# Reading an Interface One Substitution at a Time: A Minibinder Against a MerR-Type Domain

The target is an HTH merR-type domain-containing protein from a freshwater sediment metagenome.

Target sequence: MYDRGAQYSVTDIARIAGANPRSVQHWAASGILMPKPETNRAGTGNRRVFAADEALIACVMQPLAERQTPVGELLRVALLIRDEFLARGAAERALLNTIISGKTQAWFVCFPEQDDPAAMIVQEGGNESFEAVFGQMQQKHVAIVVDLTAVFQGLRSDKI

Starting minibinder, the first parent: MVVELPGYEVVAAEVDPERRQIIMVYRNPETGDEITFFFLRPSEESLREDGAEYERLAAEANA

In silico complex, binder last:
Amino acid sequence: MYDRGAQYSVTDIARIAGANPRSVQHWAASGILMPKPETNRAGTGNRRVFAADEALIACVMQPLAERQTPVGELLRVALLIRDEFLARGAAERALLNTIISGKTQAWFVCFPEQDDPAAMIVQEGGNESFEAVFGQMQQKHVAIVVDLTAVFQGLRSDKI
Amino acid sequence: MVVELPGYEVVAAEVDPERRQIIMVYRNPETGDEITFFFLRPSEESLREDGAEYERLAAEANA
Repeated sequence: MYDRGAQYSVTDIARIAGANPRSVQHWAASGILMPKPETNRAGTGNRRVFAADEALIACVMQPLAERQTPVGELLRVALLIRDEFLARGAAERALLNTIISGKTQAWFVCFPEQDDPAAMIVQEGGNESFEAVFGQMQQKHVAIVVDLTAVFQGLRSDKI
Repeated sequence: MVVELPGYEVVAAEVDPERRQIIMVYRNPETGDEITFFFLRPSEESLREDGAEYERLAAEANA
């Protein structure tokens, strides 16, 4: 089961996200992932500690990084996830919990061509359909879609 | 699930199991507007089943 109070090492984040530890260190150094401040010392990356929500961000960052998304774009997407989904109230947290548990199929949709890229979560059976998402497009020709339910599988801890 | 966009048809699809992605192109035949979707990290079931359906749709559009 996902434990929001868990603390993760670089190695833990890498395992959960399917990333190599060097990518996780790079994301932390670039501000894409945010370790607990007292553990984020230059040249001491093996001591970085991350709150559990940073694992969610890493799960989304890995497929984007595999597409060679520039660091600046990864940073913008990470900030958007943090601000729009993780920092919000109890309803947004409850939705995320159902996605993490695998009870809800959902996708993260973003449009990388904008200066202020829009992003949203689309749920199967909910009614923000992909059609509604595309009704908000303004001459956007590319959509990047990450299957959240699939990428959060490393967080569904029958392994505890 | 196969994503349907009213007014658009799937005109290209590439299922890439090694990168665990499906790439589709939707085209509005009335305006010529095209949208490219990069579906990243689909489940294995979706990669197989939805991927096959996207390939079929694209083949029909290009026949």

The structures here are computed, and every effect on binding comes from a model's scoring of the predicted interface, not from an experiment.

## 1. V3I and F37Y

If V3I and F37Y went into the binder together, would the complex with the target be more or less stable?

Less stable, by a large predicted margin, so the parent is kept. In the parent, V3 lies in a loop against the target's F130, and F37, on the binder's third strand, rests on the target's A143. The model finds no reliable placement for the mutant, so its new contacts can't be read. Y37 adds a polar hydroxyl where the parent has a purely nonpolar ring, which may suit A143 less well. V3I is a milder change, but the pair doesn't show which substitution does the harm.

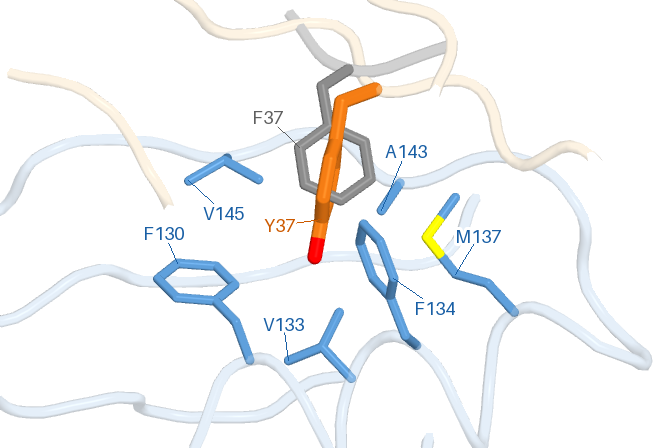
Close-up of F37Y, with the old side chain in gray, the new one in orange and target residues including F130, F134, A143 and V145 in blue. These views use one predicted model apiece and draw its polar contacts as dashes; the text follows the consensus of the predictions, so the two can differ.

## 2. E34K and F39Y

True or false: relative to the same parent, E34K and F39Y together would favor binding to the target.

False; the pair is predicted to disfavor binding strongly, and the parent stays. E34 begins the third strand, where its backbone hydrogen-bonds to the target's H141. F39, further along, packs on the target's V145. The mutant has no trustworthy pose. One possible reason is that Y39 brings a hydroxyl to a nonpolar contact. E34K reverses a charge, but the parent's listed contact there is made by the backbone, so it says little about the side chain's part. The two effects remain unseparated.

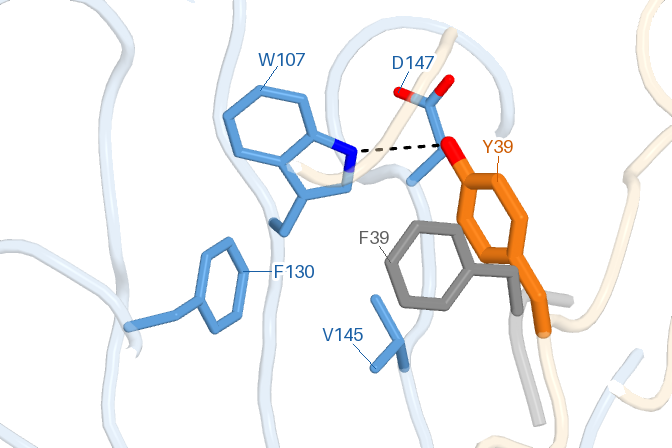
Close-up of F39Y with the target's W107, F130, V145 and D147.

## 3. L40R

If we introduced L40R alone, should we expect the binder to improve?

No, expect a steep decline; the starting design remains the parent. L40 sits near the end of the third strand. Its side chain packs on the target's P63, R67, I144 and V146, while its backbone pairs with that of V145 and D147. With R40, the model no longer settles on a dependable complex. A likely reason is charge: arginine puts a positive group among nonpolar neighbors and close to the target's own positive R67. Here only one residue changes, so the predicted loss belongs to L40R.

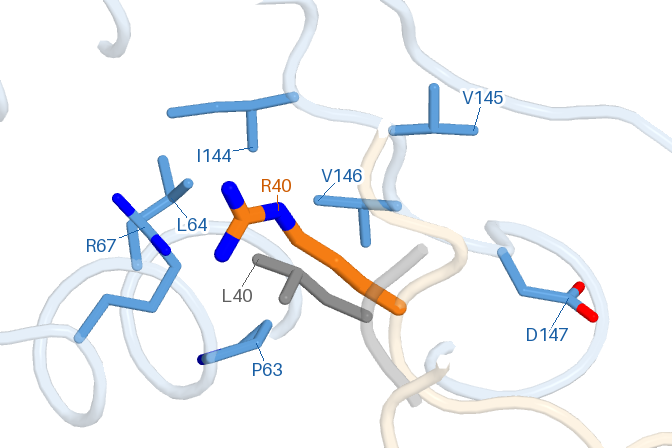
Close-up of L40R, laid onto the earlier design's pose, with target residues including P63, R67, I144 and V146.

## 4. F37N and R41E

Weaker or stronger: the binder with F37N and R41E?

Weaker, and by a wide predicted margin, so the parent is unchanged. F37 packs on the target's A143. R41, in the loop after the third strand, packs on P63 and V151 and forms a salt bridge with the target's E66. The mutant yields no dependable pose. R41E would set one negative charge near another, a plausible source of repulsion, while F37N gives up a large nonpolar ring for a small polar group. Either could contribute, and this mutant can't divide the blame.

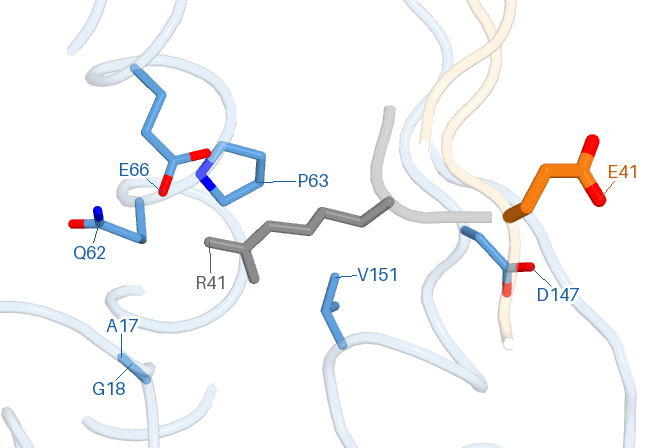
Close-up of R41E, laid onto the earlier design's pose, with target residues including P63, E66, D147 and V151.

## 5. Q21D

If Q21D went into the binder, would the complex with the target be more or less stable?

More stable, according to the prediction, and the Q21D mutant becomes the new parent. Q21 lies on the second strand and makes only slight contact with the target's R67. D21 forms a salt bridge with that arginine. The likely reason is simple: a negative side chain answers a positive one, where glutamine offers only neutral polarity. V3 also picks up a contact with the target's F134, though whether that matters to the gain is unclear.

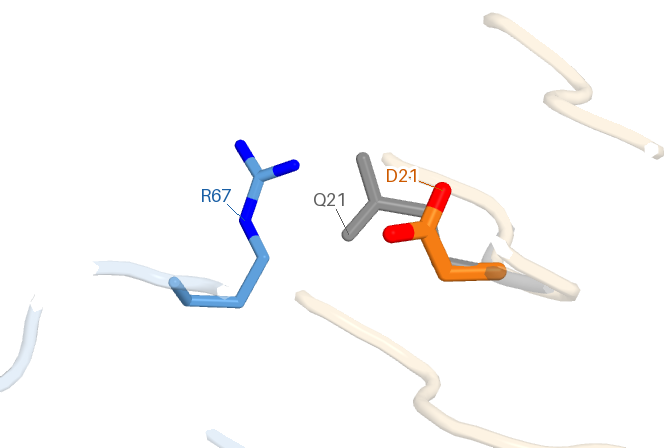
Close-up of Q21D with the target's R67.

## 6. L5Y and F39K

True or false: relative to the new parent, which carries D21, L5Y and F39K together would favor binding.

False; binding is predicted to be strongly disfavored, and the D21 parent is retained. L5, in the first loop, packs on the target's F134. F39 now packs on both W107 and V145. No reliable arrangement emerges for the mutant. F39K replaces an aromatic ring with a charged, flexible chain, a poor expected match for nonpolar V145. L5Y keeps a sizeable side chain that could still meet F134. That makes F39K the more suspect of the two, but this mutant alone can't prove it.

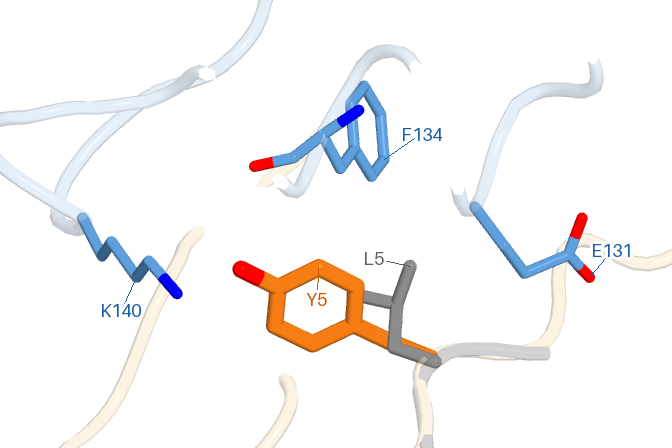
Close-up of L5Y, laid onto the earlier design's pose, with the target's E131, F134 and K140.

## 7. R20M and R41F

If we introduced R20M and R41F, should we expect the binder to improve?

No, expect a large decline; the D21 parent carries on. R20, on the second strand, only grazes the target's A150. R41 does more, packing on P63 and V151 and pairing its charge with E66. The model can't place the mutant with confidence. Phenylalanine could still offer bulk to P63 and V151, but it can't replace arginine's positive charge opposite E66, which may be the costlier loss. Since R20M came along too, the inference stays tentative.

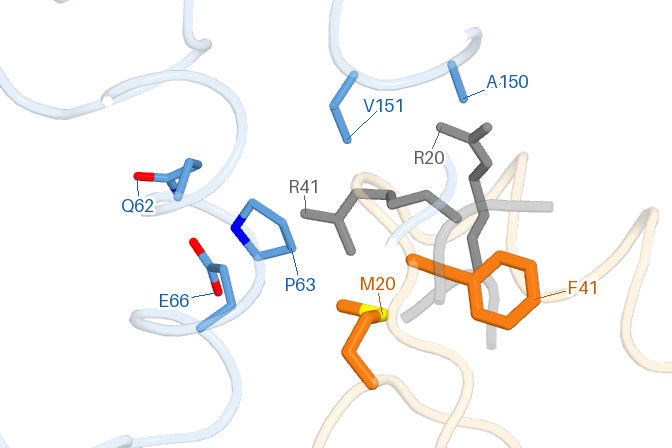
Close-up of R41F and R20M with target residues including P63, E66, A150 and V151.

## 8. F38E and L40G

Weaker or stronger: the binder with F38E and L40G?

Weaker, by a large predicted margin, and the parent stands. F38 packs on the target's R67, V142 and I144, and its backbone pairs with A143 and V145. L40 packs on P63 and V146, its backbone pairing with V145 and D147. The mutant has no convincing pose. Glutamate might attract R67, yet its charge suits V142 and I144 poorly, and glycine has no side chain with which to fill L40's place. Both changes remove nonpolar bulk, so their shares can't be told apart.

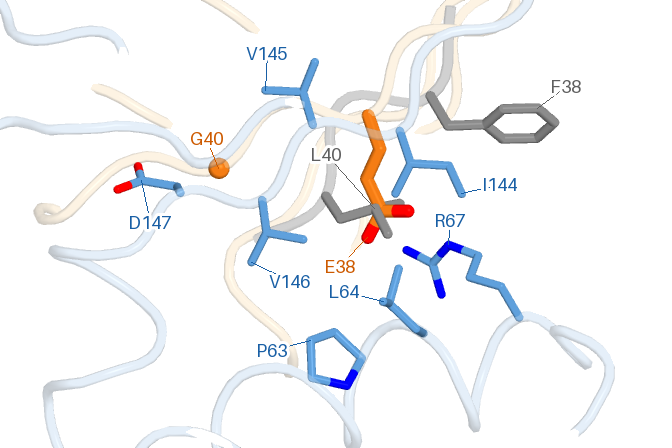
Close-up of F38E and L40G with target residues including P63, R67, I144 and V146.

## 9. M1S and D21L

If M1S and D21L went into the binder, would the complex with the target be more or less stable?

Less stable, the model predicts, though the drop is not among the largest; the parent keeps D21. M1 packs on the target's F130, whereas S1 has no steady contact with the target. D21's salt bridge with R67 disappears, and L21 merely brushes the target's E92. The whole pose shifts, and V3 and F37 both lose F134. Losing the charge pairing at R67 is a reasonable partial explanation, but the small, polar S1 and the shifted pose may matter as well.

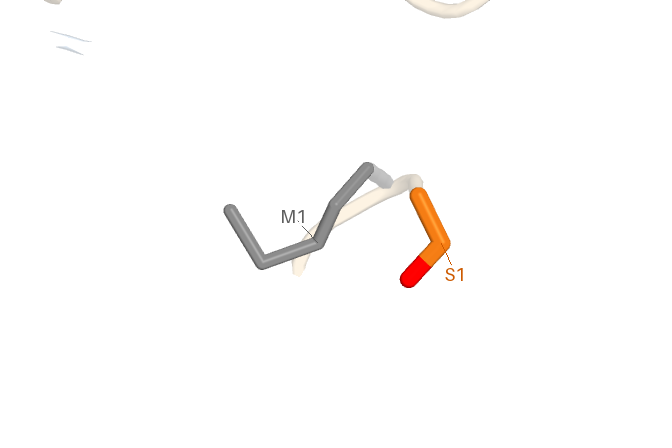
Close-up of M1S, with the old binder laid onto the new pose and no target residue close enough to be drawn.

## 10. L5Y

True or false: relative to the D21 parent, L5Y on its own would favor binding.

False; binding is predicted to be essentially unaffected, and the substitution is not carried forward. Y5 packs on the target's F134 just as L5 does, so either a nonpolar or an aromatic side chain appears to serve. Around it, I35 gains H141 and F37 gains V133 and M137, while F39 loses W107. These changes bring no clear net benefit. The result also sheds light on the earlier L5Y and F39K pair: with L5Y tolerated alone, that steep loss probably depends on F39K, by itself or in combination.

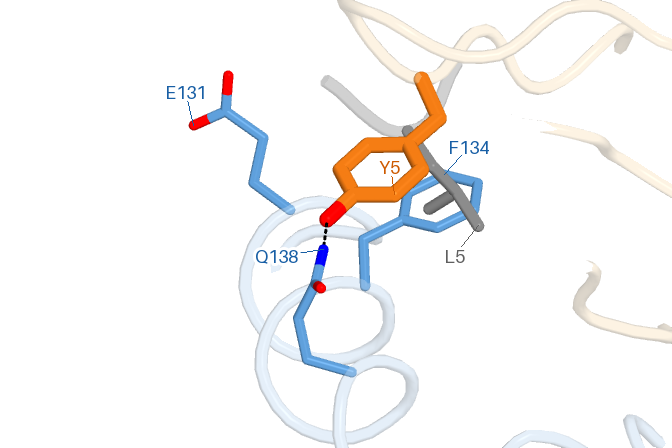
Close-up of L5Y with the target's E131, F134 and Q138.

## 11. I23V and F38Y

If we introduced I23V and F38Y, should we expect the binder to improve?

No, expect a decline, and the D21 parent remains. I23, on the second strand, packs on the target's R67. F38 packs on R67, V142 and I144 and holds backbone pairing with A143 and V145. In the mutant's shifted pose, neither V23 nor Y38 keeps a steady contact with the target, and F39 also loses W107. Valine is smaller than isoleucine, and tyrosine brings a hydroxyl to a largely nonpolar spot; either may loosen the fit. The pair leaves their contributions mixed.

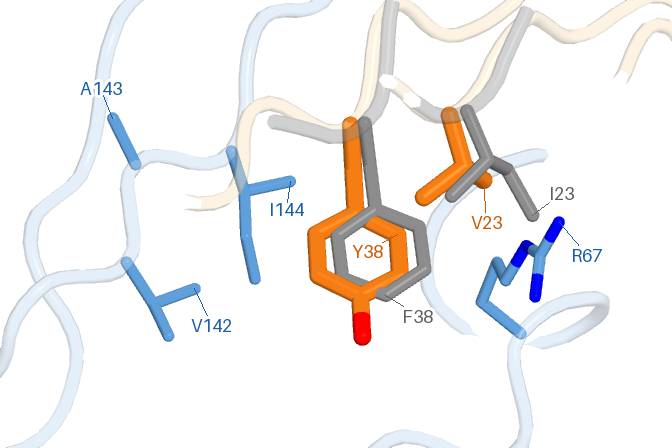
Close-up of F38Y and I23V with the target's R67, V142, A143 and I144.

## 12. L40N

Weaker or stronger: the binder with L40N?

Weaker, with a large predicted loss, so the parent is untouched. In the parent, L40 packs on the target's P63 and V146 while its backbone pairs with V145 and D147. N40 leaves the model without a dependable complex. Asparagine is uncharged, so the harm at this position doesn't require a charge clash. More likely, a polar side chain is a poor substitute for leucine's nonpolar bulk beside P63 and V146. As with L40R, the substitution stands alone, so the predicted loss is its own.

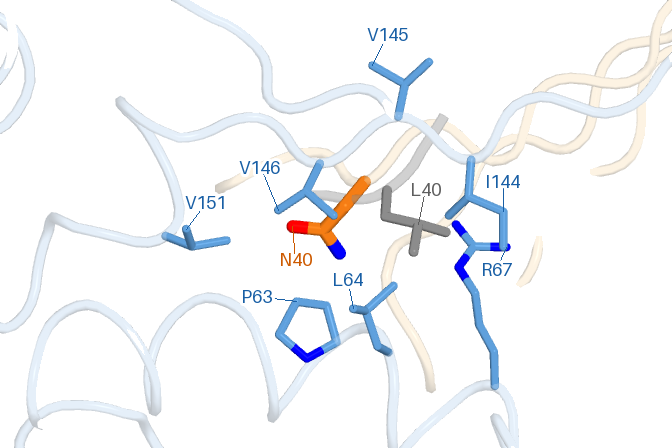
Close-up of L40N with target residues including P63, R67, I144, V146 and V151.

## 13. I23F and L40G

If I23F and L40G went into the binder, would the complex with the target be more or less stable?

Less stable, and by a large predicted margin; the D21 parent persists. F23 still packs on the target's R67, as I23 does. G40, however, only skims P63 and V151, and L40's backbone pairing with V145 and D147 is gone. The pose moves: M1 trades F130 for Q105, E124 and a backbone hydrogen bond to D147, while T36 loses its pairing with H141. The missing leucine side chain is a likely contributor, though I23F can't be cleared.

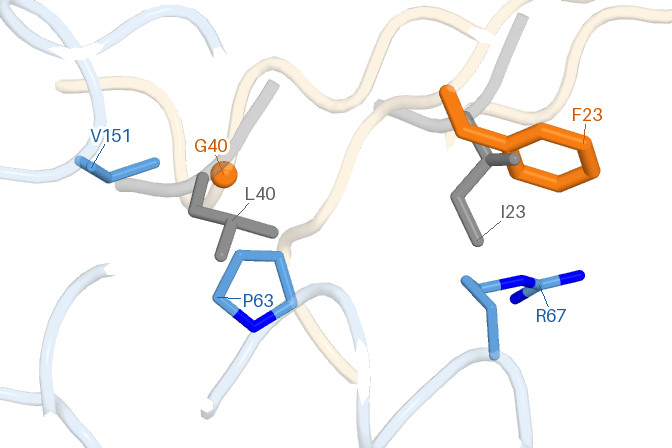
Close-up of L40G and I23F, with the old binder laid onto the new pose and the target's P63, R67 and V151.

## 14. P42L and E44P

True or false: relative to the D21 parent, P42L and E44P together would favor binding.

True, the model predicts, and this mutant becomes the parent, now carrying D21, L42 and P44. P42, in the loop after the third strand, barely reaches the target's D147. L42 touches D147 and A150, still lightly. Residue 44, at the start of the binder's helix, has no steady target contact before or after. Leucine's nonpolar reach toward A150 may help a little, but V3 loses F134, and the contacts don't fully account for the gain. Credit belongs to the pair.

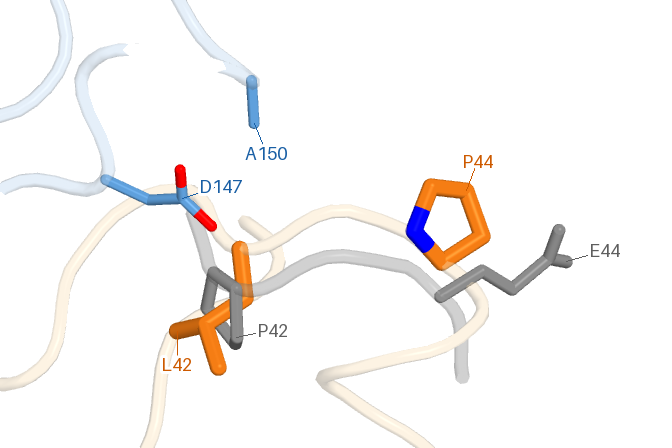
Close-up of P42L and E44P with the target's D147 and A150.

## 15. S46V

If we introduced S46V into this latest parent, should we expect the binder to improve?

No, expect a decline; the parent with L42 and P44 is kept. Position 46 is on the binder's helix and has no steady contact with the target, whether serine or valine. Elsewhere, S43 gains a backbone hydrogen bond to the target's D147, while F39 loses W107. R19 also moves away from the like-charged R67, which might have been expected to help. These mixed changes don't explain the result, and any effect of V46 on the target must be indirect.

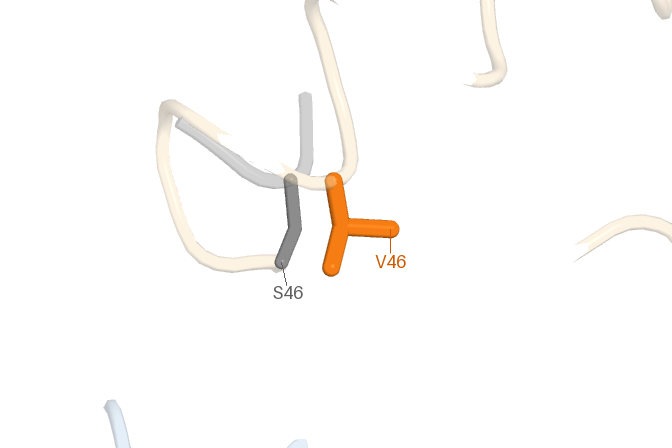
Close-up of S46V, with no target residue close enough to be drawn.

## 16. I35Y and L40R

Weaker or stronger: the binder with I35Y and L40R?

Weaker, by a large predicted margin, and the parent stays in place. I35, on the third strand, packs on the target's F134 and K140. L40 packs on P63, R67, I144 and V146, with backbone pairing to V145 and D147. The mutant has no reliable pose. L40R alone was already predicted to be very damaging in the starting design, and the same positive charge near R67 is a plausible cause here. I35Y may add to the harm or not; its own effect stays hidden.

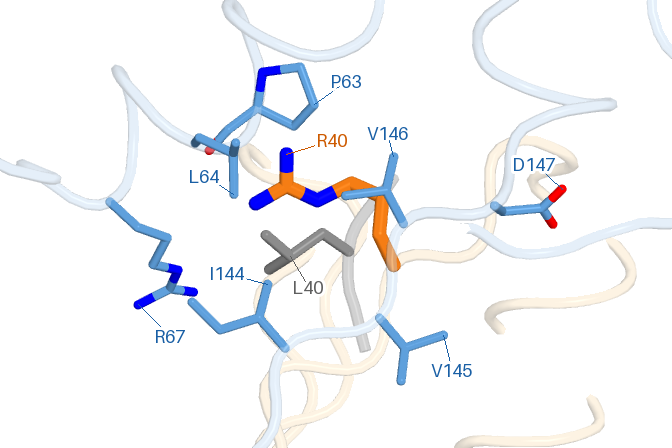
Close-up of L40R, laid onto the earlier design's pose, with target residues including P63, R67, I144 and V146.

## 17. I23V

If I23V went into the binder alone, would the complex with the target be more or less stable?

Less stable, by the model's estimate, so I23 remains in the parent. I23 packs on the target's R67; V23 hardly reaches it. Valine is the smaller side chain, and that lost bulk is a likely reason for the weaker contact. Other contacts change too: V3 gains F134, but P6 loses E131, F37 loses V145 and F39 loses W107. The earlier I23V and F38Y pair left the blame shared; here, in a later parent, I23V is unfavorable by itself.

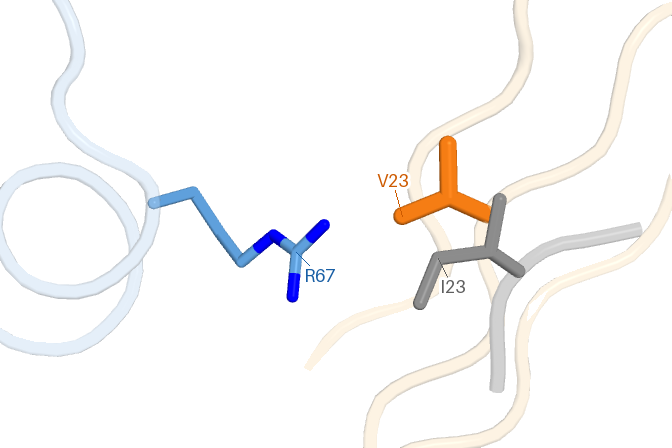
Close-up of I23V with the target's R67.

## 18. S46V and E53T

True or false: relative to the parent with D21, L42 and P44, S46V and E53T together would favor binding.

False; the pair is predicted to disfavor binding, and the parent is retained. Both positions lie on the binder's helix, and neither has steady contact with the target before or after. The visible losses are on the third strand: F37 no longer packs on V145, F38 on I144 or F39 on W107. S46V was already unfavorable alone, so it may account for some of the decline, but E53T's share is unknown and the contacts don't reveal how the helix affects the strand.

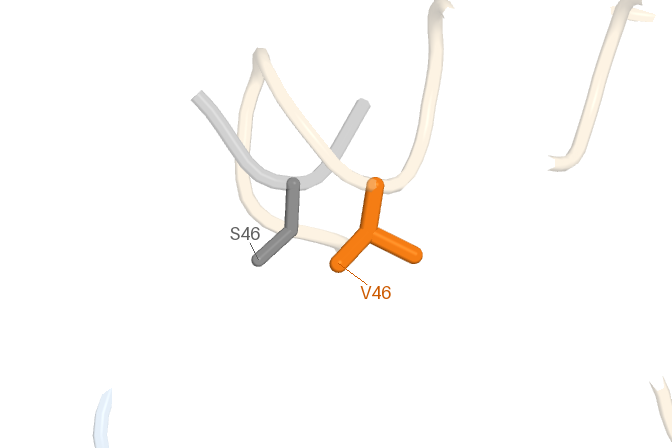
Close-up of S46V, with no target residue close enough to be drawn.

The overall best design is therefore the parent carrying Q21D, P42L and E44P, with a large predicted improvement over the starting minibinder.

Best design: MVVELPGYEVVAAEVDPERRDIIMVYRNPETGDEITFFFLRLSPESLREDGAEYERLAAEANA

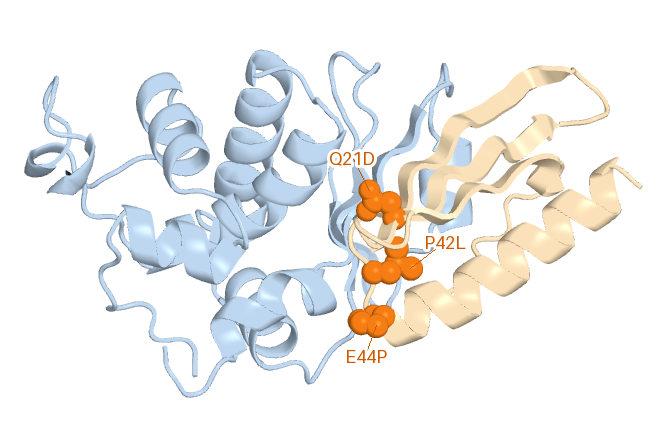
The whole final complex, with the target in pale blue, the binder in pale orange and the side chains that differ from the start as orange spheres.

## What this target wants from a binder

The predictions favor a binder whose third strand lies along the target's 141–147 stretch, with backbone pairing from T36, F38 and L40. Position 40 gives the clearest lesson: keep leucine's nonpolar bulk. Arginine and asparagine are each very damaging alone, and glycine appears only in pairs that fare just as badly.

At 37, 38 and 39, the phenylalanines pack mainly on nonpolar target residues. Every polar or charged replacement tried there, tyrosine included, belongs to a losing pair. Keeping phenylalanine is thus the safer choice, though no single substitution proves it.

The target's R67 favors a negative partner at 21, where aspartate improves on glutamine, and isoleucine at 23, where valine is worse. Across from E66, R41 offers a matching positive charge; glutamate and phenylalanine both appear in strongly losing pairs, so keeping arginine is sensible but not proven. Position 5 is more forgiving, since leucine and tyrosine fare alike against F134.

L42 and P44 are favored together, with their separate merits unknown. Finally, distance from the target is no guarantee of freedom: S46 makes no steady contact, yet valine there is predicted to weaken binding. Avoid polar or charged groups at L40, like charges facing R67 or E66, and the assumption that a residue away from the interface can be changed without cost.